Scientist: The target is a CBM20 domain-containing protein from Bacteroidota.

Target sequence: MKKVKFYFKLTSKGSLNNVFFYPEKEDTKIRLKVDSEGKKWESTEFELLVEDPFDYSLTVFGVSGTKWEAELKLVNKEGRHSFIKWEGVTGDTRRNISKRTKPVKNIPKDLTS

Starting minibinder: DLEDVLNALRFFARENGLSADEVVREFLAYYAREQRENGAKARSYRFLMRAMERFIDRVLERHQ

Predicted complex (target, then binder):
């Protein structure tokens, strides 16, 4: 059984309406604070029970054509470490929507201790 | 939780030329039905997220 601390951040070139990030294998709500322009969406540090593969859902709502990038970082005593990076343009999945769900295999155990 | 989903659905509706009030009302009816059919599992945040996603797919298919 392995609890891992994470940090999520998304930035975009234009204003976004909403960003949803959630794990698929547990029922944990991850609240994101948004800046005044709707261009930076950020969590506090949060804990998830992590299994291999790591299953998640990321959904981004915004006017089609808005470039964005996001990162989920692992957090340990040494700091925050890159774990998953995404980028996209709203509308690449459905009109006004970007969605990412690809599971991450081979989770680095050195970062989770 | 639910308010963030309703705001996203209002945005979705406006950007697709649909009535935001009608889309929200339709979603709430859909979500209530899904909750009745799924019992205890329907109280989860993940269930709400999946309901939103499935509902959006239904609306887009209807308007294609």

Colleague: All structures and outcomes here are predictions from a model, untested by experiment.

Scientist: What does the binder mutation R46A do?

Colleague: It leaves predicted binding about the same, so it is not kept. Alanine in helix 3 still touches target Y22 but loses arginine's contact and backbone hydrogen bond with target E24. A new salt bridge from binder D4 to target K29 may compensate.

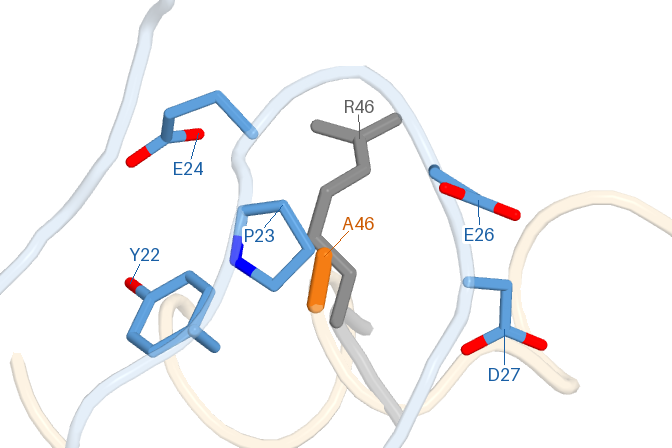
R46A near target Y22, E24 and D27, with the old side chain gray, the new one orange and target residues blue. Dashes in these pictures mark polar contacts in a single prediction; the text follows the consensus of the predictions, so the two can differ.

Scientist: What about F12L/E53D?

Colleague: The pair is predicted to bind more tightly and becomes the best design so far. In helix 1, leucine rests against target I97, whereas phenylalanine has no steady partner. In helix 3, the shorter aspartate keeps the hydrogen bond to target Y22 and salt bridge to K99, losing the bond to T59. The new hydrophobic contact may explain the gain, but this step cannot separate the mutations.

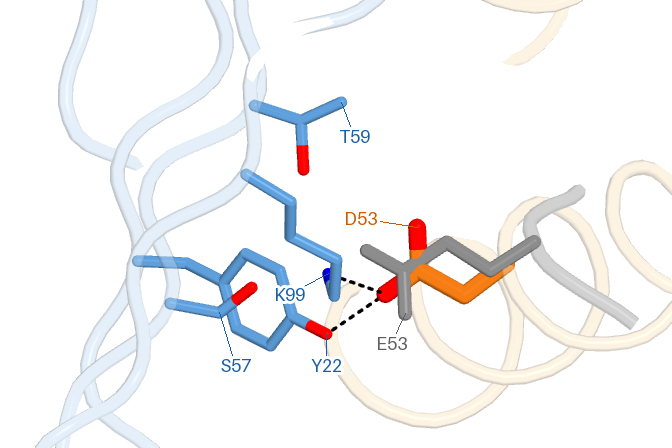
E53D beside target Y22, T59 and K99.

Scientist: And M49L, in helix 3?

Colleague: The prediction is about level, so methionine stays. Either hydrophobic side chain lies against the rings of target F20 and Y22.

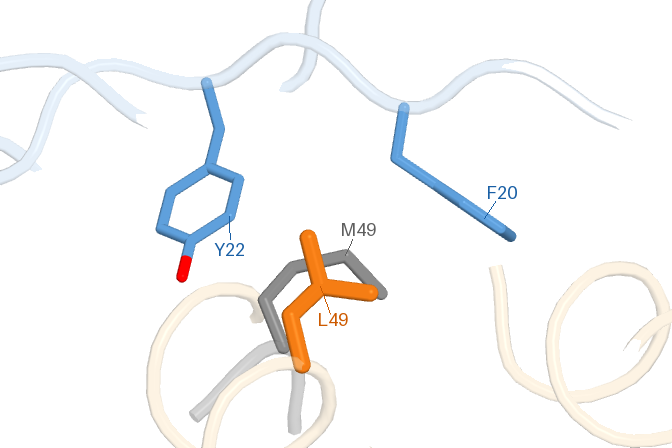
M49L with target F20 and Y22.

Scientist: How does N7S fare?

Colleague: No real change is expected, and it is dropped. Both asparagine and serine at this helix 1 position only graze target N17.

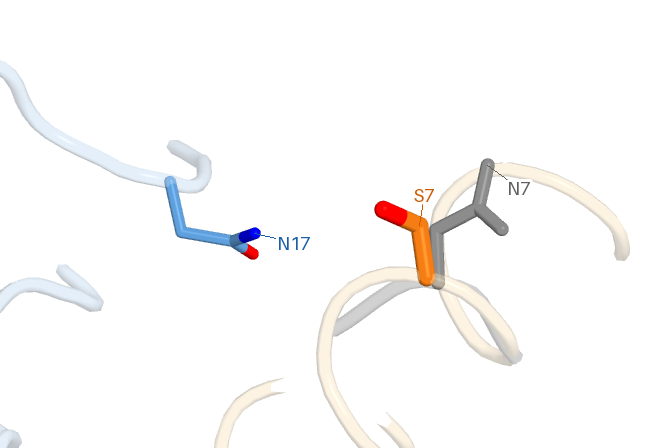
N7S near target N17.

Scientist: What happens with F11Y/L12Y/E15S/N16Y, all in helix 1?

Colleague: That design is predicted to bind far more weakly and is discarded. Binder Y11 gains a hydrogen bond to the backbone of target V63 but loses phenylalanine's contact with N96. Binder Y12 touches target F61 as well as I97. Binder S15 hydrogen-bonds to target R95 and N96, while binder Y16 trades a hydrogen bond to R95 for packing. The added hydroxyls and bulk may suit this largely hydrophobic patch poorly, but no single mutation can be blamed.

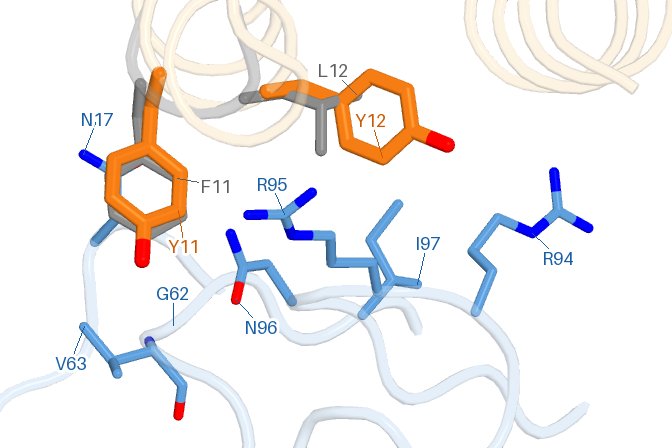
F11Y and L12Y among target N17, V63, N96 and I97.

Scientist: Does V5I change anything?

Colleague: Predicted binding holds about steady, so valine remains. Both side chains reach target F20 from helix 1, and the extra carbon finds no new partner.

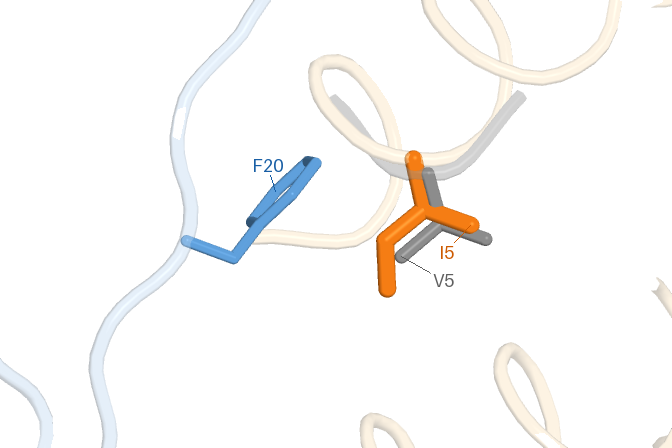
V5I beside target F20.

Scientist: And V24A, in helix 2?

Colleague: It comes out about even in the prediction and is not adopted at this step. Neither residue makes steady contact with the target.

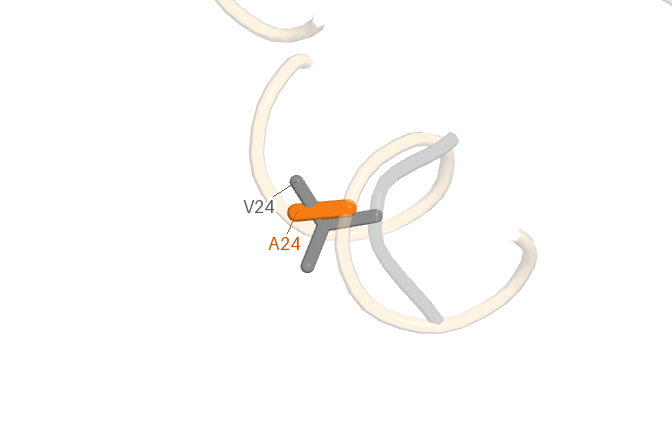
V24A, with no target residue close enough to draw.

Scientist: What comes of N16D/M49V/M52W/L60W?

Colleague: The combination is expected to hurt, so it is set aside. Binder D16 turns a hydrogen bond with target R95 into a salt bridge, and binder W60 meets target R94 as leucine does. However, binder V49 loses target F20 and Y22, and binder W52 keeps target F61 but loses F20. Binder I56 also leaves F61. Poorer coverage of these aromatic rings plausibly outweighs the new charge pair.

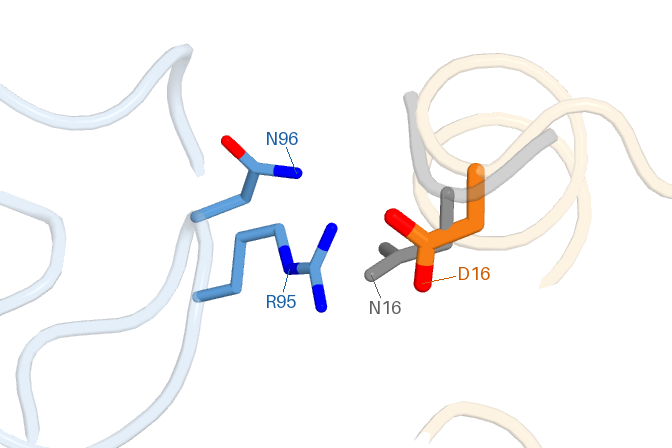
N16D near target R95 and N96.

Scientist: How about A8L, in helix 1?

Colleague: It is predicted to impair binding, and alanine stays. Leucine touches the same target residues, F20 and F61, but binder D4 loses F20, and binder F11 loses target F61 and N96. Although binder L12 picks up N96, leucine's shape at position 8 may unsettle the surrounding fit.

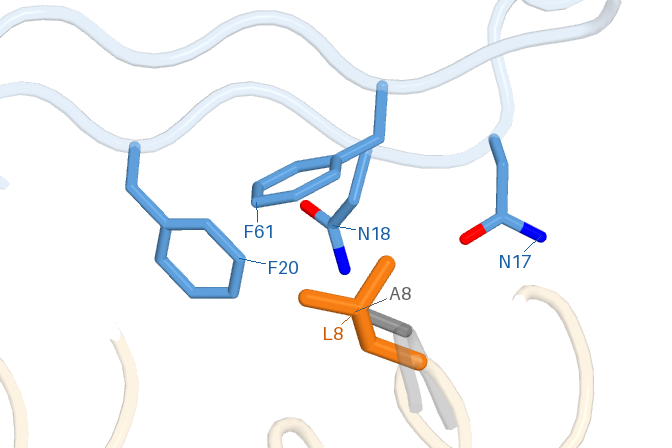
A8L among target N17, N18, F20 and F61.

Scientist: What does M52R do in helix 3?

Colleague: It comes out ahead in the prediction and is carried forward. Arginine gives up methionine's contact with target F20, keeps F61 and adds a hydrogen bond to T59. Binder Y45 also regains target Y22. Arginine probably suits this spot because its long stem can lie against a ring while its tip reaches a polar partner.

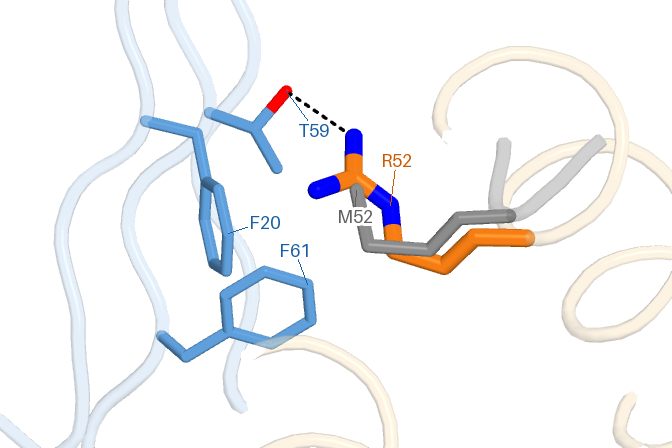
M52R with target F20, T59 and F61.

Scientist: And R46Q?

Colleague: Binding is predicted to be much the same, so arginine is retained. Glutamine loses the salt bridge to target D27 but still touches Y22 and hydrogen-bonds to the target backbone at P23, E24 and E26. A positive charge seems dispensable here.

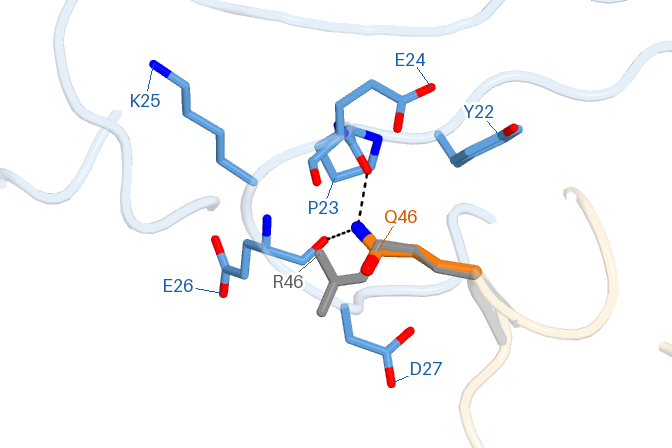
R46Q alongside target Y22 through D27.

Scientist: What is the result of D1Q/N7Y/A8R/N16V?

Colleague: It falls far behind in the prediction and is dropped. The variant cannot be placed reliably on the target, so its contacts are unknown. Beforehand, binder D1, N7 and N16 only brush the target, while A8 sits against target F61. A long, charged arginine there could be disruptive, but that is conjecture.

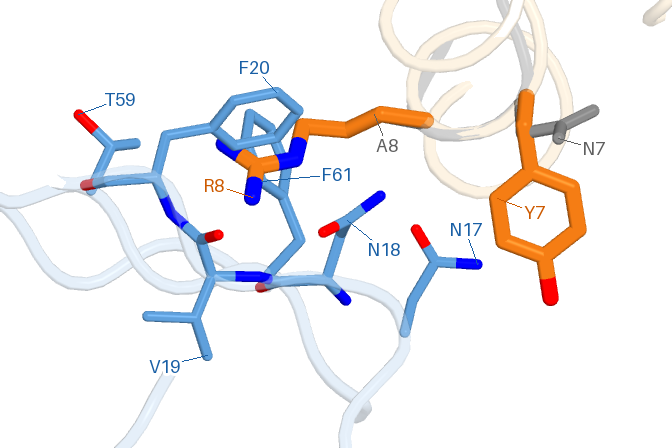
A8R and N7Y laid onto the earlier design's pose, near target N17, N18, F20 and F61.

Scientist: How does Y45F compare?

Colleague: It is expected neither to help nor to hurt, and tyrosine stays. Phenylalanine in helix 3 preserves the contacts with target Y22 and K29 and the backbone hydrogen bond to D27, suggesting that the hydroxyl adds little.

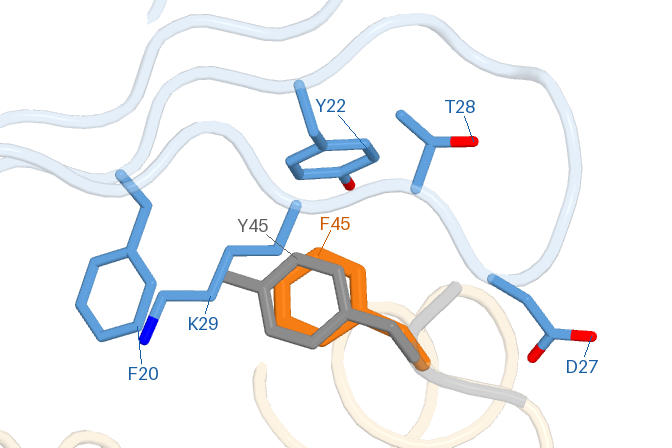
Y45F beside target Y22, D27 and K29.

Scientist: What about R46Y/M49T/R50Y/I56F, all in helix 3?

Colleague: This set is predicted to impair binding greatly and is not kept. Binder Y46 holds target E24 but loses Y22, E26 and D27, while binder T49 keeps target Y22 but loses F20. Binder Y50 forfeits the salt bridge to target E24, and binder F56 loses isoleucine's contacts with target F61 and I97. Both hydrophobic and charge losses probably contribute.

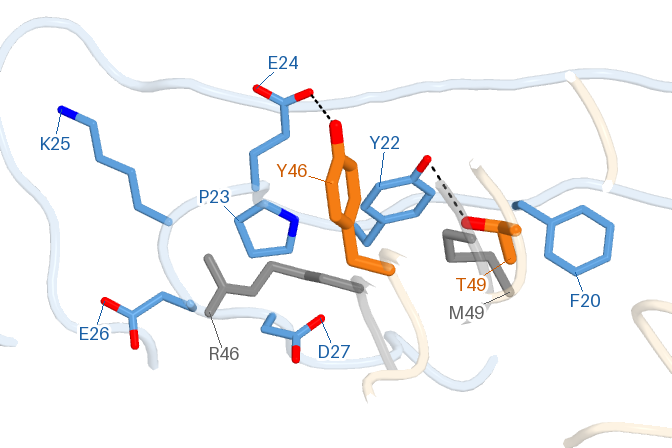
R46Y and M49T near target F20, Y22, E24 and D27.

Scientist: And D4K/A8I, in helix 1?

Colleague: The prediction roughly matches the best design so far, which stands. Lysine touches target F20 as aspartate does. Isoleucine keeps target F61 and adds N18 and F20, perhaps offsetting binder F11's loss of F61. A larger residue at position 8 can thus be tolerated, at least alongside D4K.

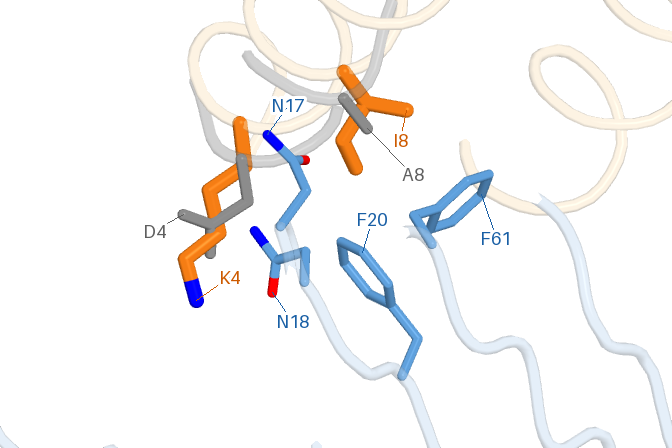
A8I and D4K with target N18, F20 and F61.

Scientist: What happens with N16H/V24A/E34K/M49L?

Colleague: Together they are predicted to improve binding, and all are carried forward. Histidine rests against target R95, which asparagine only grazes, and leucine preserves the contacts with target F20 and Y22. Binder positions 24 and 34, in helix 2, have no steady target contact before or after. Binder D1 gains a salt bridge to target R31 and binder V5 meets target F20, though binder R52 now lies near the like-charged target K99. V24A and M49L are each neutral in earlier steps, which hints at N16H, E34K or a joint effect.

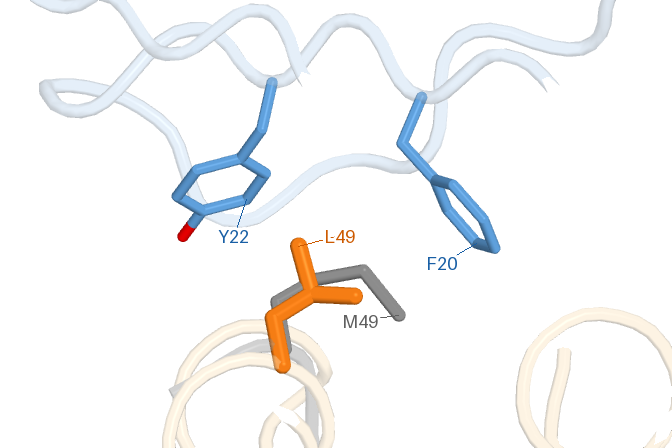
M49L beside target F20 and Y22.

Scientist: How does L12F/Y45F fare?

Colleague: It is predicted to bind far more weakly and is discarded. Binder F12 loses leucine's contacts with target F61 and I97, while binder F45 keeps tyrosine's contacts. Since Y45F alone is neutral in an earlier design, L12F is the likely cause.

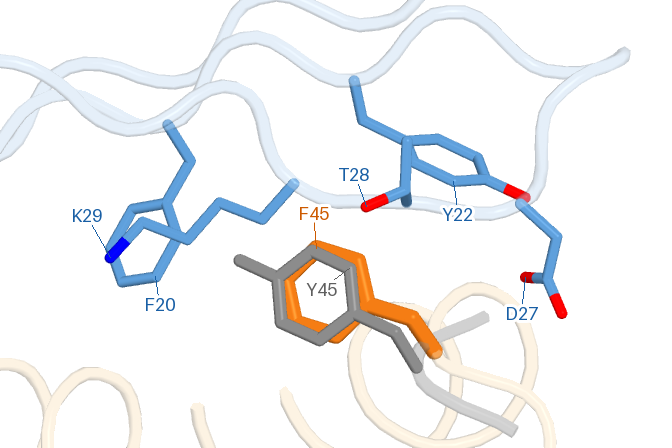
Y45F near target Y22, D27 and K29.

Scientist: Which design is best overall?

Colleague: The one carrying F12L/N16H/V24A/E34K/M49L/M52R/E53D. It is predicted to bind far more tightly than the start, with a confidently modelled interface.

Its sequence: DLEDVLNALRFLAREHGLSADEVAREFLAYYARKQRENGAKARSYRFLLRARDRFIDRVLERHQ

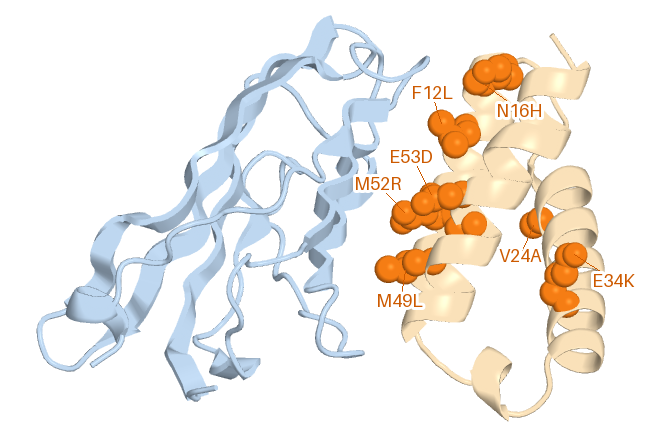
The final complex, with the target pale blue, the binder pale orange and side chains that differ from the start as orange spheres.

Scientist: So what does this target want from a binder?

Colleague: The predictions favor hydrophobic cover over target F20, Y22, F61 and I97. Binder helix 1 supplies alanine at 8, phenylalanine at 11 and leucine rather than an aromatic at 12. Helix 3 supplies an aromatic ring at 45, methionine or leucine at 49 and isoleucine at 56.

Among polar contacts, they favor arginine at binder 52, which spans target F61 and T59. The best design also pairs acidic residues at 1, 4, 53 and 57 with the target's lysines and arginines. Binder positions 5, 7, 24 and 46 tolerate the single mutations tried.

The predictions argue against leucine at binder 8. Arginine at 8, short branched residues at 49 and phenylalanine at 56 also look worth avoiding, though each appears only alongside other mutations.